User: The target is the Ig-like C2-type domain of human Cell adhesion molecule-related/down-regulated by oncogenes.

Target sequence: PYFTSEPLSAVQKLGGPVVLHCSAQPVTTRISWLHNGKTLDGNLEHVKIHQGTLTILSLNSSLLGYYQCLANNSIGAIVSGPATVS

Starting minibinder: SHNGREPIDLEPLAQYVDRKLAQAREAKRRGDMAEFERIIGEATAAVEGRVNQALRELDANEHLSPDVKRFFRDFLLSFRDEYYRRVAALRAS

The predicted pose of the binder on its target:
Amino acid sequence: PYFTSEPLSAVQKLGGPVVLHCSAQPVTTRISWLHNGKTLDGNLEHVKIHQGTLTILSLNSSLLGYYQCLANNSIGAIVSGPATVS
Amino acid sequence: SHNGREPIDLEPLAQYVDRKLAQAREAKRRGDMAEFERIIGEATAAVEGRVNQALRELDANEHLSPDVKRFFRDFLLSFRDEYYRRVAALRAS
């Protein structure tokens, strides 16, 4: 696979929203997210992950740091450059 | 960036495996089981060699977090496991 869009760093005040985009080809490529090198659980109250887009509804201090997008299919695996949320 | 950071690309290996398994299927259809086993042995060595090399390079990489390494390792092992499932199906057919 290859990225068609990698996440971009963002600056946001606490309580404000953050949206991080990630898209890859082929369109069937699976996408997931890391926060500070750790797998990001999509069950967090303030965080949504949908079709490669990570949305932070209300930023808090625990959500600051580095984000990376992971993408894989049956024949390849790639990791995006880090994007900082500060 | 189109390839991201530290990519693993097994497309050439996957294409090679597809060709080898097609050749093995034809040998089995003809009843040439010696040729079948020779082809499977060659493909297996290539898969194991490439996967093990990638695992060694991954283990030696000091720039990747443990979860990133787990992501790549799971990918490599899944490719190998799928290869063996394909071989088993071919033997049973």

All structures and outcomes here come from computation, not from experiment.

Does E11R+F75Y cost us anything in binding to the target?

Advisor: Yes, predicted binding falls sharply. In the parent, binder E11 in helix 1 rests against target I75, while binder F75 in helix 3 covers target I75, G76 and A77. The variant cannot be placed reliably on the target, so there are no new contacts to interpret, and neither mutation can be singled out. The starting design remains the parent.

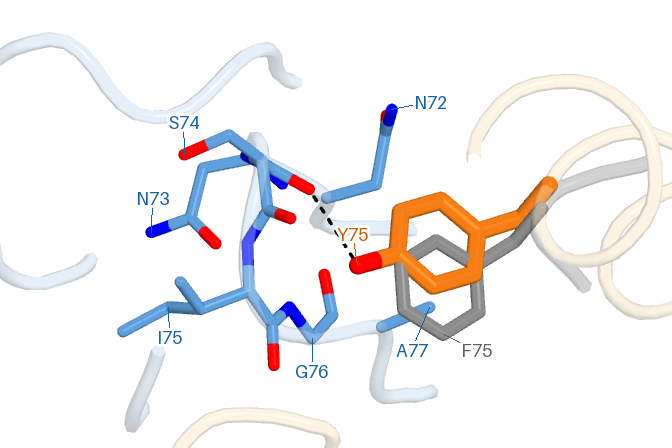
F75Y beside target N72 through A77, with the old side chain in gray, the new one in orange and target residues in blue. Here and below, any dashes link polar atoms that lie close in one sampled model; a bond that most other predictions lack is treated as absent in the text.

User: Characterise the binding outcome of H63N.

Advisor: Predicted binding is essentially unchanged. Binder position 63 lies in a loop, where neither histidine nor asparagine keeps a contact with the target, which probably explains the tolerance. The mutation is not carried forward.

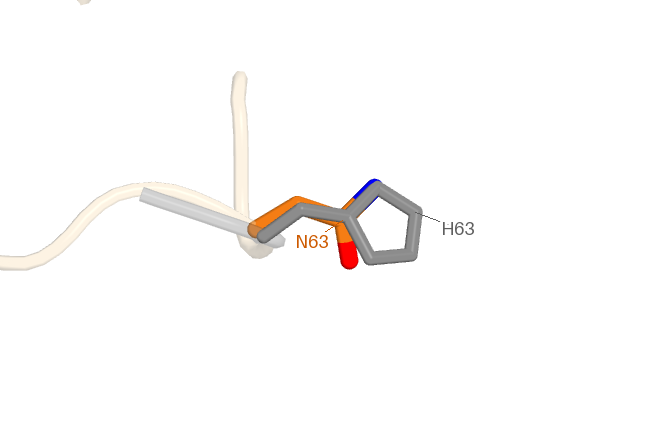
H63N, with no target residue near enough to draw.

User: Evaluate how D9N+S65Y affects this binder compared with the parent.

Advisor: It probably outperforms the parent, and takes its place. Binder position 9, in the strand, only grazes target I75 before and after. In the loop, binder Y65 still lies against target G37 but lacks the serine's hydrogen bond to that backbone, and binder D67 gains packing against target T39. That packing may contribute, though the credit cannot be divided between the mutations.

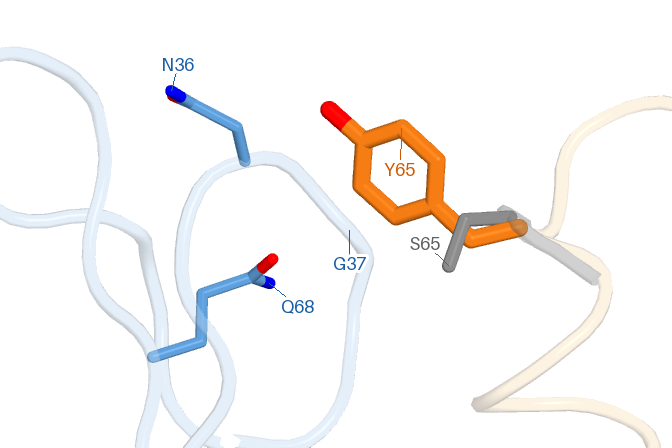
S65Y with target N36, G37 and Q68.

User: Does I8N+L10Y help or hurt?

Advisor: It is predicted to hurt badly, and is dropped. The parent's I8 and L10 form backbone hydrogen bonds with target A77 and I75, respectively, whereas the variant finds no dependable binding position. Such bonds need no particular side chain, so the polar asparagine or bulky tyrosine may instead disturb how the binder supports this segment.

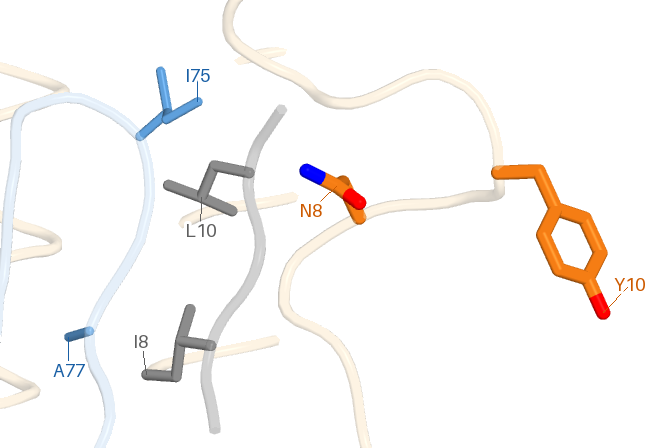
I8N+L10Y laid onto the parent's pose, with target I75 and A77.

User: Does H63N+V68A cost us any binding?

Advisor: Yes, modelled binding weakens, so the parent stays. Binder V68 in helix 3 brushes target L34 and V79, while alanine brushes only L34. Packing is lost between binder D67 and target T39 and between binder F71 and target V79, although binder F72 gains target I78. Since H63N alone is neutral, the smaller side chain at 68 is the likely cause.

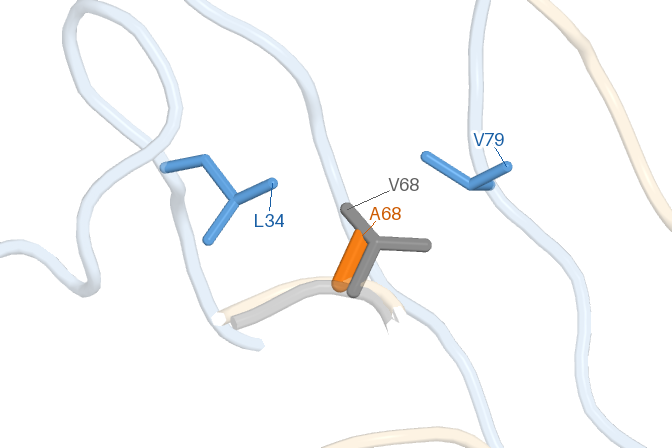
V68A with target L34 and V79.

User: Characterise the binding outcome of E6Y in the binder.

Advisor: Predicted binding improves, and this variant becomes the parent. The glutamate in the binder's strand has no lasting target contact, but Y6 makes a backbone hydrogen bond with target V79. Binder F72 also gains packing with target I78, while binder F71 loses target V79. Tyrosine favors strand conformations, which may help this backbone pair with the target's strand.

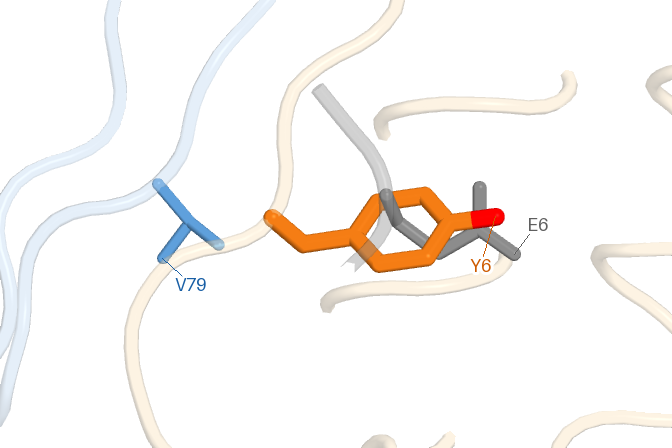
Binder mutation E6Y with target V79.

User: How does Y65Q+V68T compare with the parent?

Advisor: It probably underperforms, and is set aside. Binder Q65 keeps the contact with target G37, but T68 only skims target L34, G37 and V79, where valine sits firmly against L34. Binder D67 also loses its packing with target T39. Threonine is valine-sized but more polar, so it may suit this hydrophobic patch less well, though its effect is not isolated.

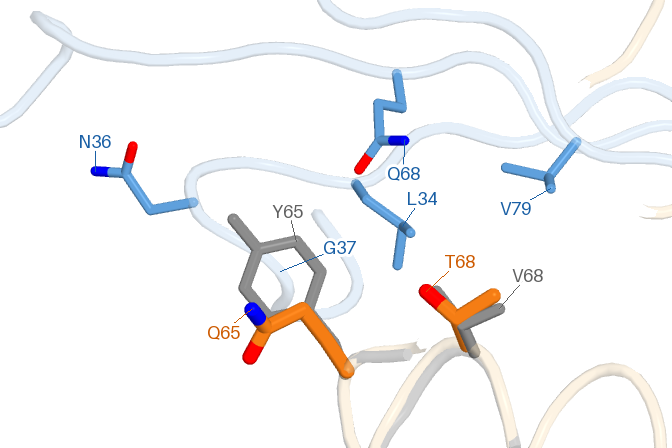
Y65Q+V68T with target L34, N36, G37, Q68 and V79.

User: Does F72R+F75Y help or hurt?

Advisor: It hurts severely in the prediction, and the parent is kept. In helix 3, binder F72 covers target A77, I78 and V79, and binder F75 covers target I75 through A77. The variant has no trustworthy bound arrangement. Burying a charged arginine against that nonpolar stretch is plausibly costly, but the tyrosine could also be responsible.

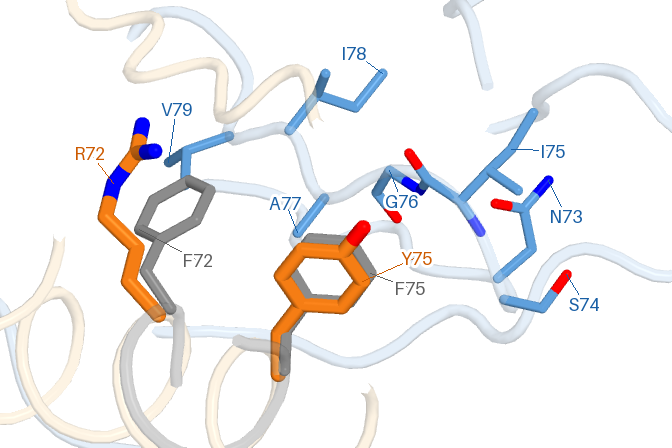
F72R+F75Y with target N73 through V79.

User: Is there a binding cost to G49K+Y65S?

Advisor: No, predicted binding holds, though without a gain the parent stays. Binder position 49 in helix 2 makes no sustained target contact as glycine or lysine. Binder S65 lies against target G37, as tyrosine does, and recovers the hydrogen bond to its backbone. The aromatic ring therefore appears dispensable here.

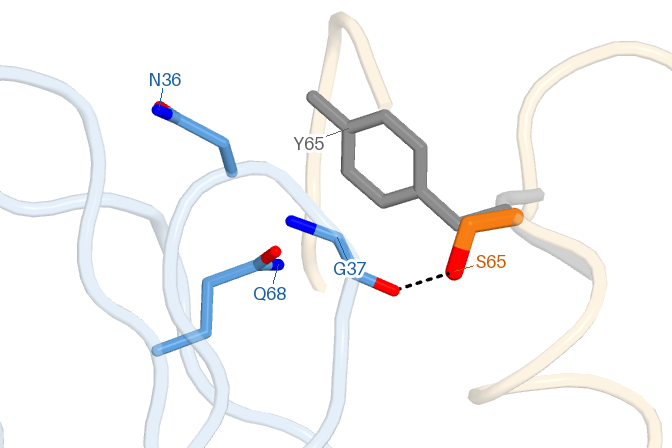
Y65S with target N36, G37 and Q68.

User: Characterise the binding outcome of R5E+L10F.

Advisor: Computed binding is impaired, and neither mutation is kept. The parent's loop residue R5 forms a salt bridge with target E6 and leans on target S80. Binder E5 loses that bridge, meets target G81 and takes over the backbone bond to target V79 from binder Y6. Binder F10 keeps its backbone bond to target I75 and adds packing there. The charge reversal is a plausible cause, but it is not tested alone.

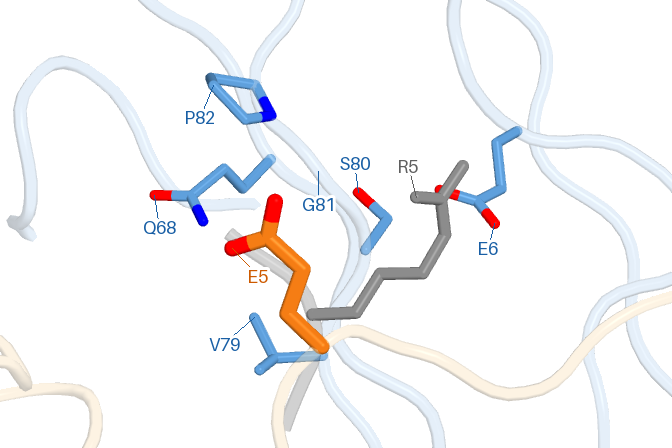
R5E with target E6, Q68 and V79 through P82.

User: Evaluate L10F+F75M against the parent.

Advisor: It probably underperforms by a wide margin, so the parent stands. Binder F10 again adds packing against target I75, but binder M75 reaches only target G76 and A77, losing I75. Packing also disappears between binder F71 and target A71, and between binder D67 and target T39. Flexible methionine may seat helix 3 less well than a flat ring, although L10F could share the blame.

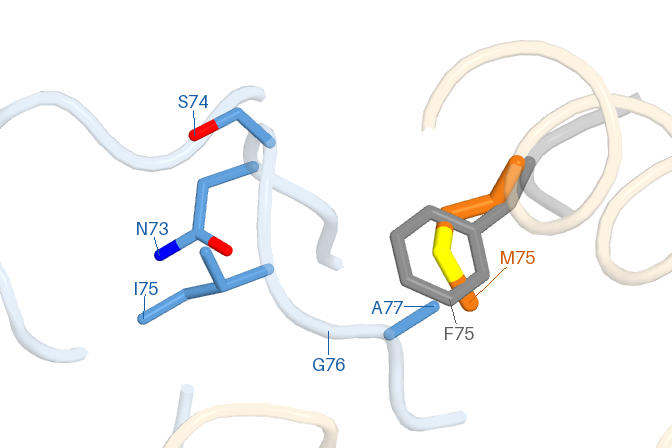
F75M with target N73 through A77.

User: Does P7Y+F75N help or hurt?

Advisor: Neither, as modelled, and the parent is retained. Binder P7 lightly contacts target A77 and I78, whereas Y7 settles against I78. Binder N75 gives up target I75 and G76, keeps A77, and both touches and hydrogen-bonds to target N72. Binder L10 gains packing with target I75. These additions may offset the missing ring, so asparagine alone is not necessarily harmless.

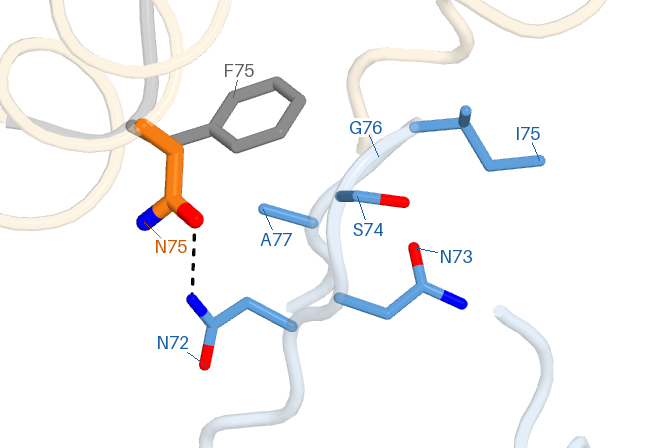
F75N with target N72 through A77.

User: Does P7S+Y65S cost us anything in binding?

Advisor: No, it gains predicted binding and becomes the parent. Binder S7 sits against target I78, which proline only grazes, and binder S65 restores the hydrogen bond to the backbone of target G37. Binder G4 adds a backbone hydrogen bond to target Q68, and binder R5 now meets target G81. Y65S brings no gain alongside G49K, which hints that removing proline lets the strand and preceding loop fit better, though P7S is not isolated.

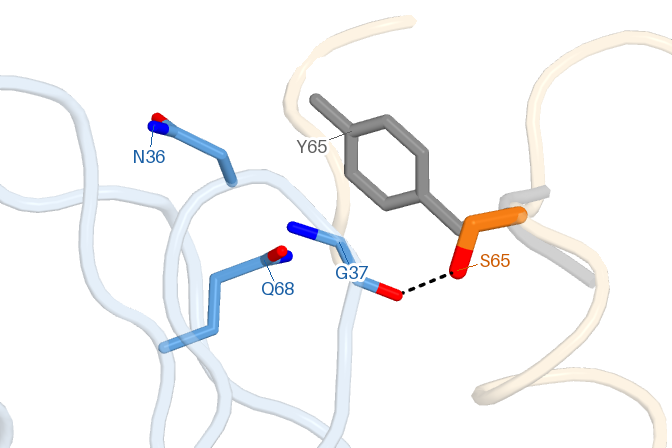
Y65S beside target N36, G37 and Q68.

User: Characterise the binding outcome of A14G+V68I.

Advisor: Expected binding is about the same, so the parent stays. In helix 1, binder G14 loses alanine's faint contact with target I75. Binder I68 keeps valine's packing with target L34 and extends to target V79. The larger hydrophobic side chain seems to fit, with no net benefit in this pair.

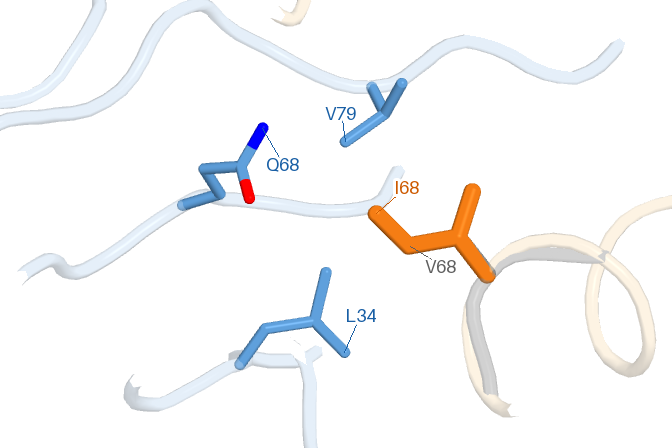
V68I with target L34, Q68 and V79.

User: Evaluate how F75Y alone affects the binder.

Advisor: It probably falls far below the parent, and is discarded. Binder Y75 stays against target G76 and A77 and hydrogen-bonds to the G76 backbone, but loses target I75. Binder E11 gains a backbone bond with target I75, while binder F71 loses target A71. Accommodating the hydroxyl seems to cost more in packing than the new bonds repay. This mutation may also account for much of the loss in both earlier variants containing it.

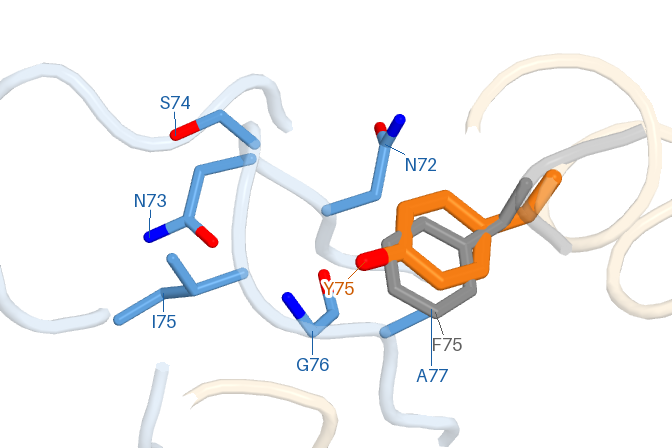
F75Y with target N72 through A77.

User: Does V17I+E35R help or hurt?

Advisor: Neither, according to the prediction, and the parent is unchanged. Binder positions 17 in helix 1 and 35 in helix 2 have no persistent target contact before or after, which is probably why even a charge reversal makes little difference.

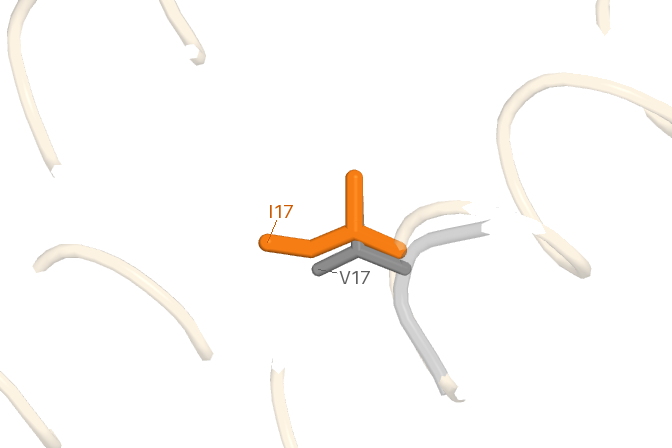
V17I, with no target residue close enough to show.

User: Does A45D+G49A cost us any binding?

Advisor: No, modelled binding holds, but neither mutation is adopted. Both positions belong to binder helix 2, and neither engages the target with its old or new residue. The added charge and methyl group seem to leave the interface alone.

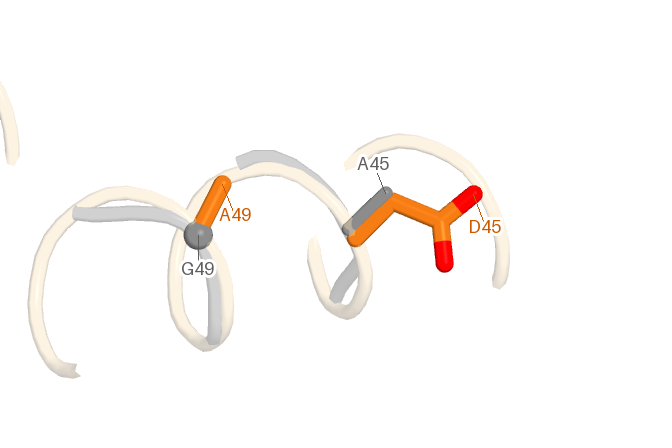
A45D+G49A, with no target residue within drawing range.

User: Characterise the binding outcome of V68I+S78G.

Advisor: Predicted binding is roughly unchanged, and the parent remains. Binder I68 again reaches target V79 as well as L34, while binder position 78, further along helix 3, has no stable target contact either way. Isoleucine at 68 thus looks acceptable in both pairings, without a clear advantage over valine.

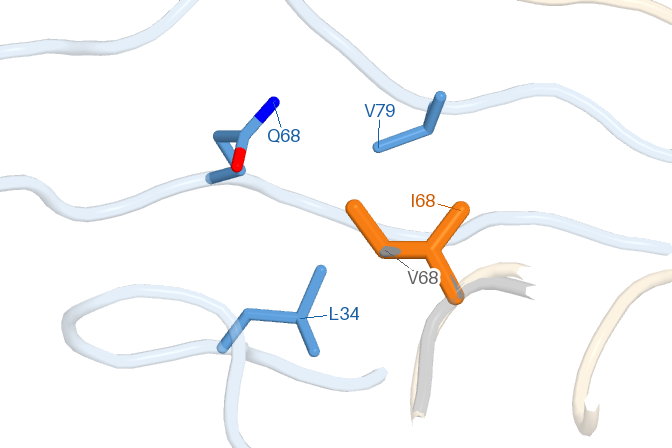
V68I beside target L34, Q68 and V79.

User: How does G4S+D67Y compare with the parent?

Advisor: It probably underperforms, and is not kept. Binder S4 loses glycine's backbone bond to target Q68 and only brushes Q68, V79 and S80, although binder N3 picks up a bond to Q68 and contacts target P82. Binder Y67 still touches and hydrogen-bonds to target T39, but loses aspartate's bond to the T39 backbone and its contact with target K38. It also leans on target L34, where binder V68 loses its packing. A compact acidic residue may suit this spot beside a lysine better, but either mutation could contribute.

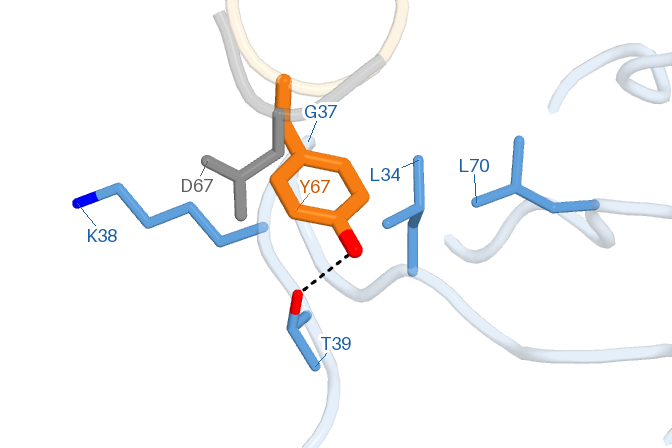
D67Y with target L34, G37, K38, T39 and L70.

User: Which design is best overall, and what does this target want from a binder?

Advisor: The best carries E6Y+P7S+D9N, with position 65 back at serine. It is predicted to bind far better than the starting design, with a confidently modelled interface.

Final sequence: SHNGRYSINLEPLAQYVDRKLAQAREAKRRGDMAEFERIIGEATAAVEGRVNQALRELDANEHLSPDVKRFFRDFLLSFRDEYYRRVAALRAS

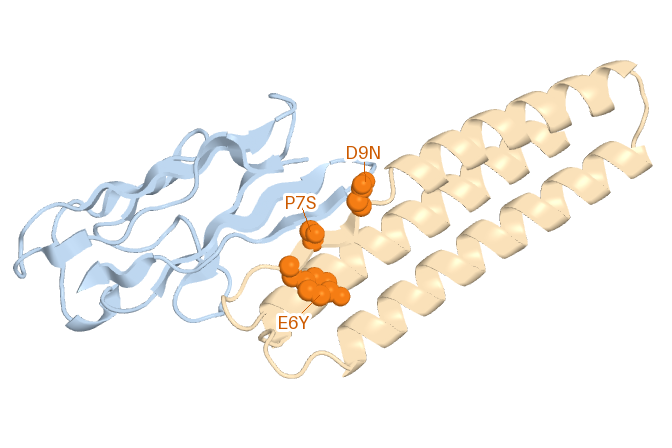
The final complex, with the target in pale blue, the binder in pale orange and side chains that differ from the start as orange spheres.

The predictions favor backbone pairing of binder Y6, I8 and L10 with target V79, A77 and I75. Tyrosine beats glutamate at binder position 6, and serine may suit 7 better than proline. Binder I8 and L10 are best left aliphatic, though they are only changed in paired mutations. Just before the strand, the favored design keeps binder G4 against target Q68 and positively charged R5 beside target E6.

In helix 3, the predictions favor phenylalanines at binder 71, 72 and 75, spread over target L70 to N72 and I75 to V79. They also favor valine or isoleucine at binder 68 against target L34, with compact hydrogen-bonding residues, binder S65 and D67, at the target's G37 to T39 loop, though 65 also tolerates tyrosine.

The clearest binder mutation to avoid is F75Y. Paired mutations also argue against methionine at 75, arginine at 72, alanine or threonine at 68, glutamate at 5 and tyrosine at 67. An added hydrogen bond is not expected to improve binding if it comes at the expense of the packing around it.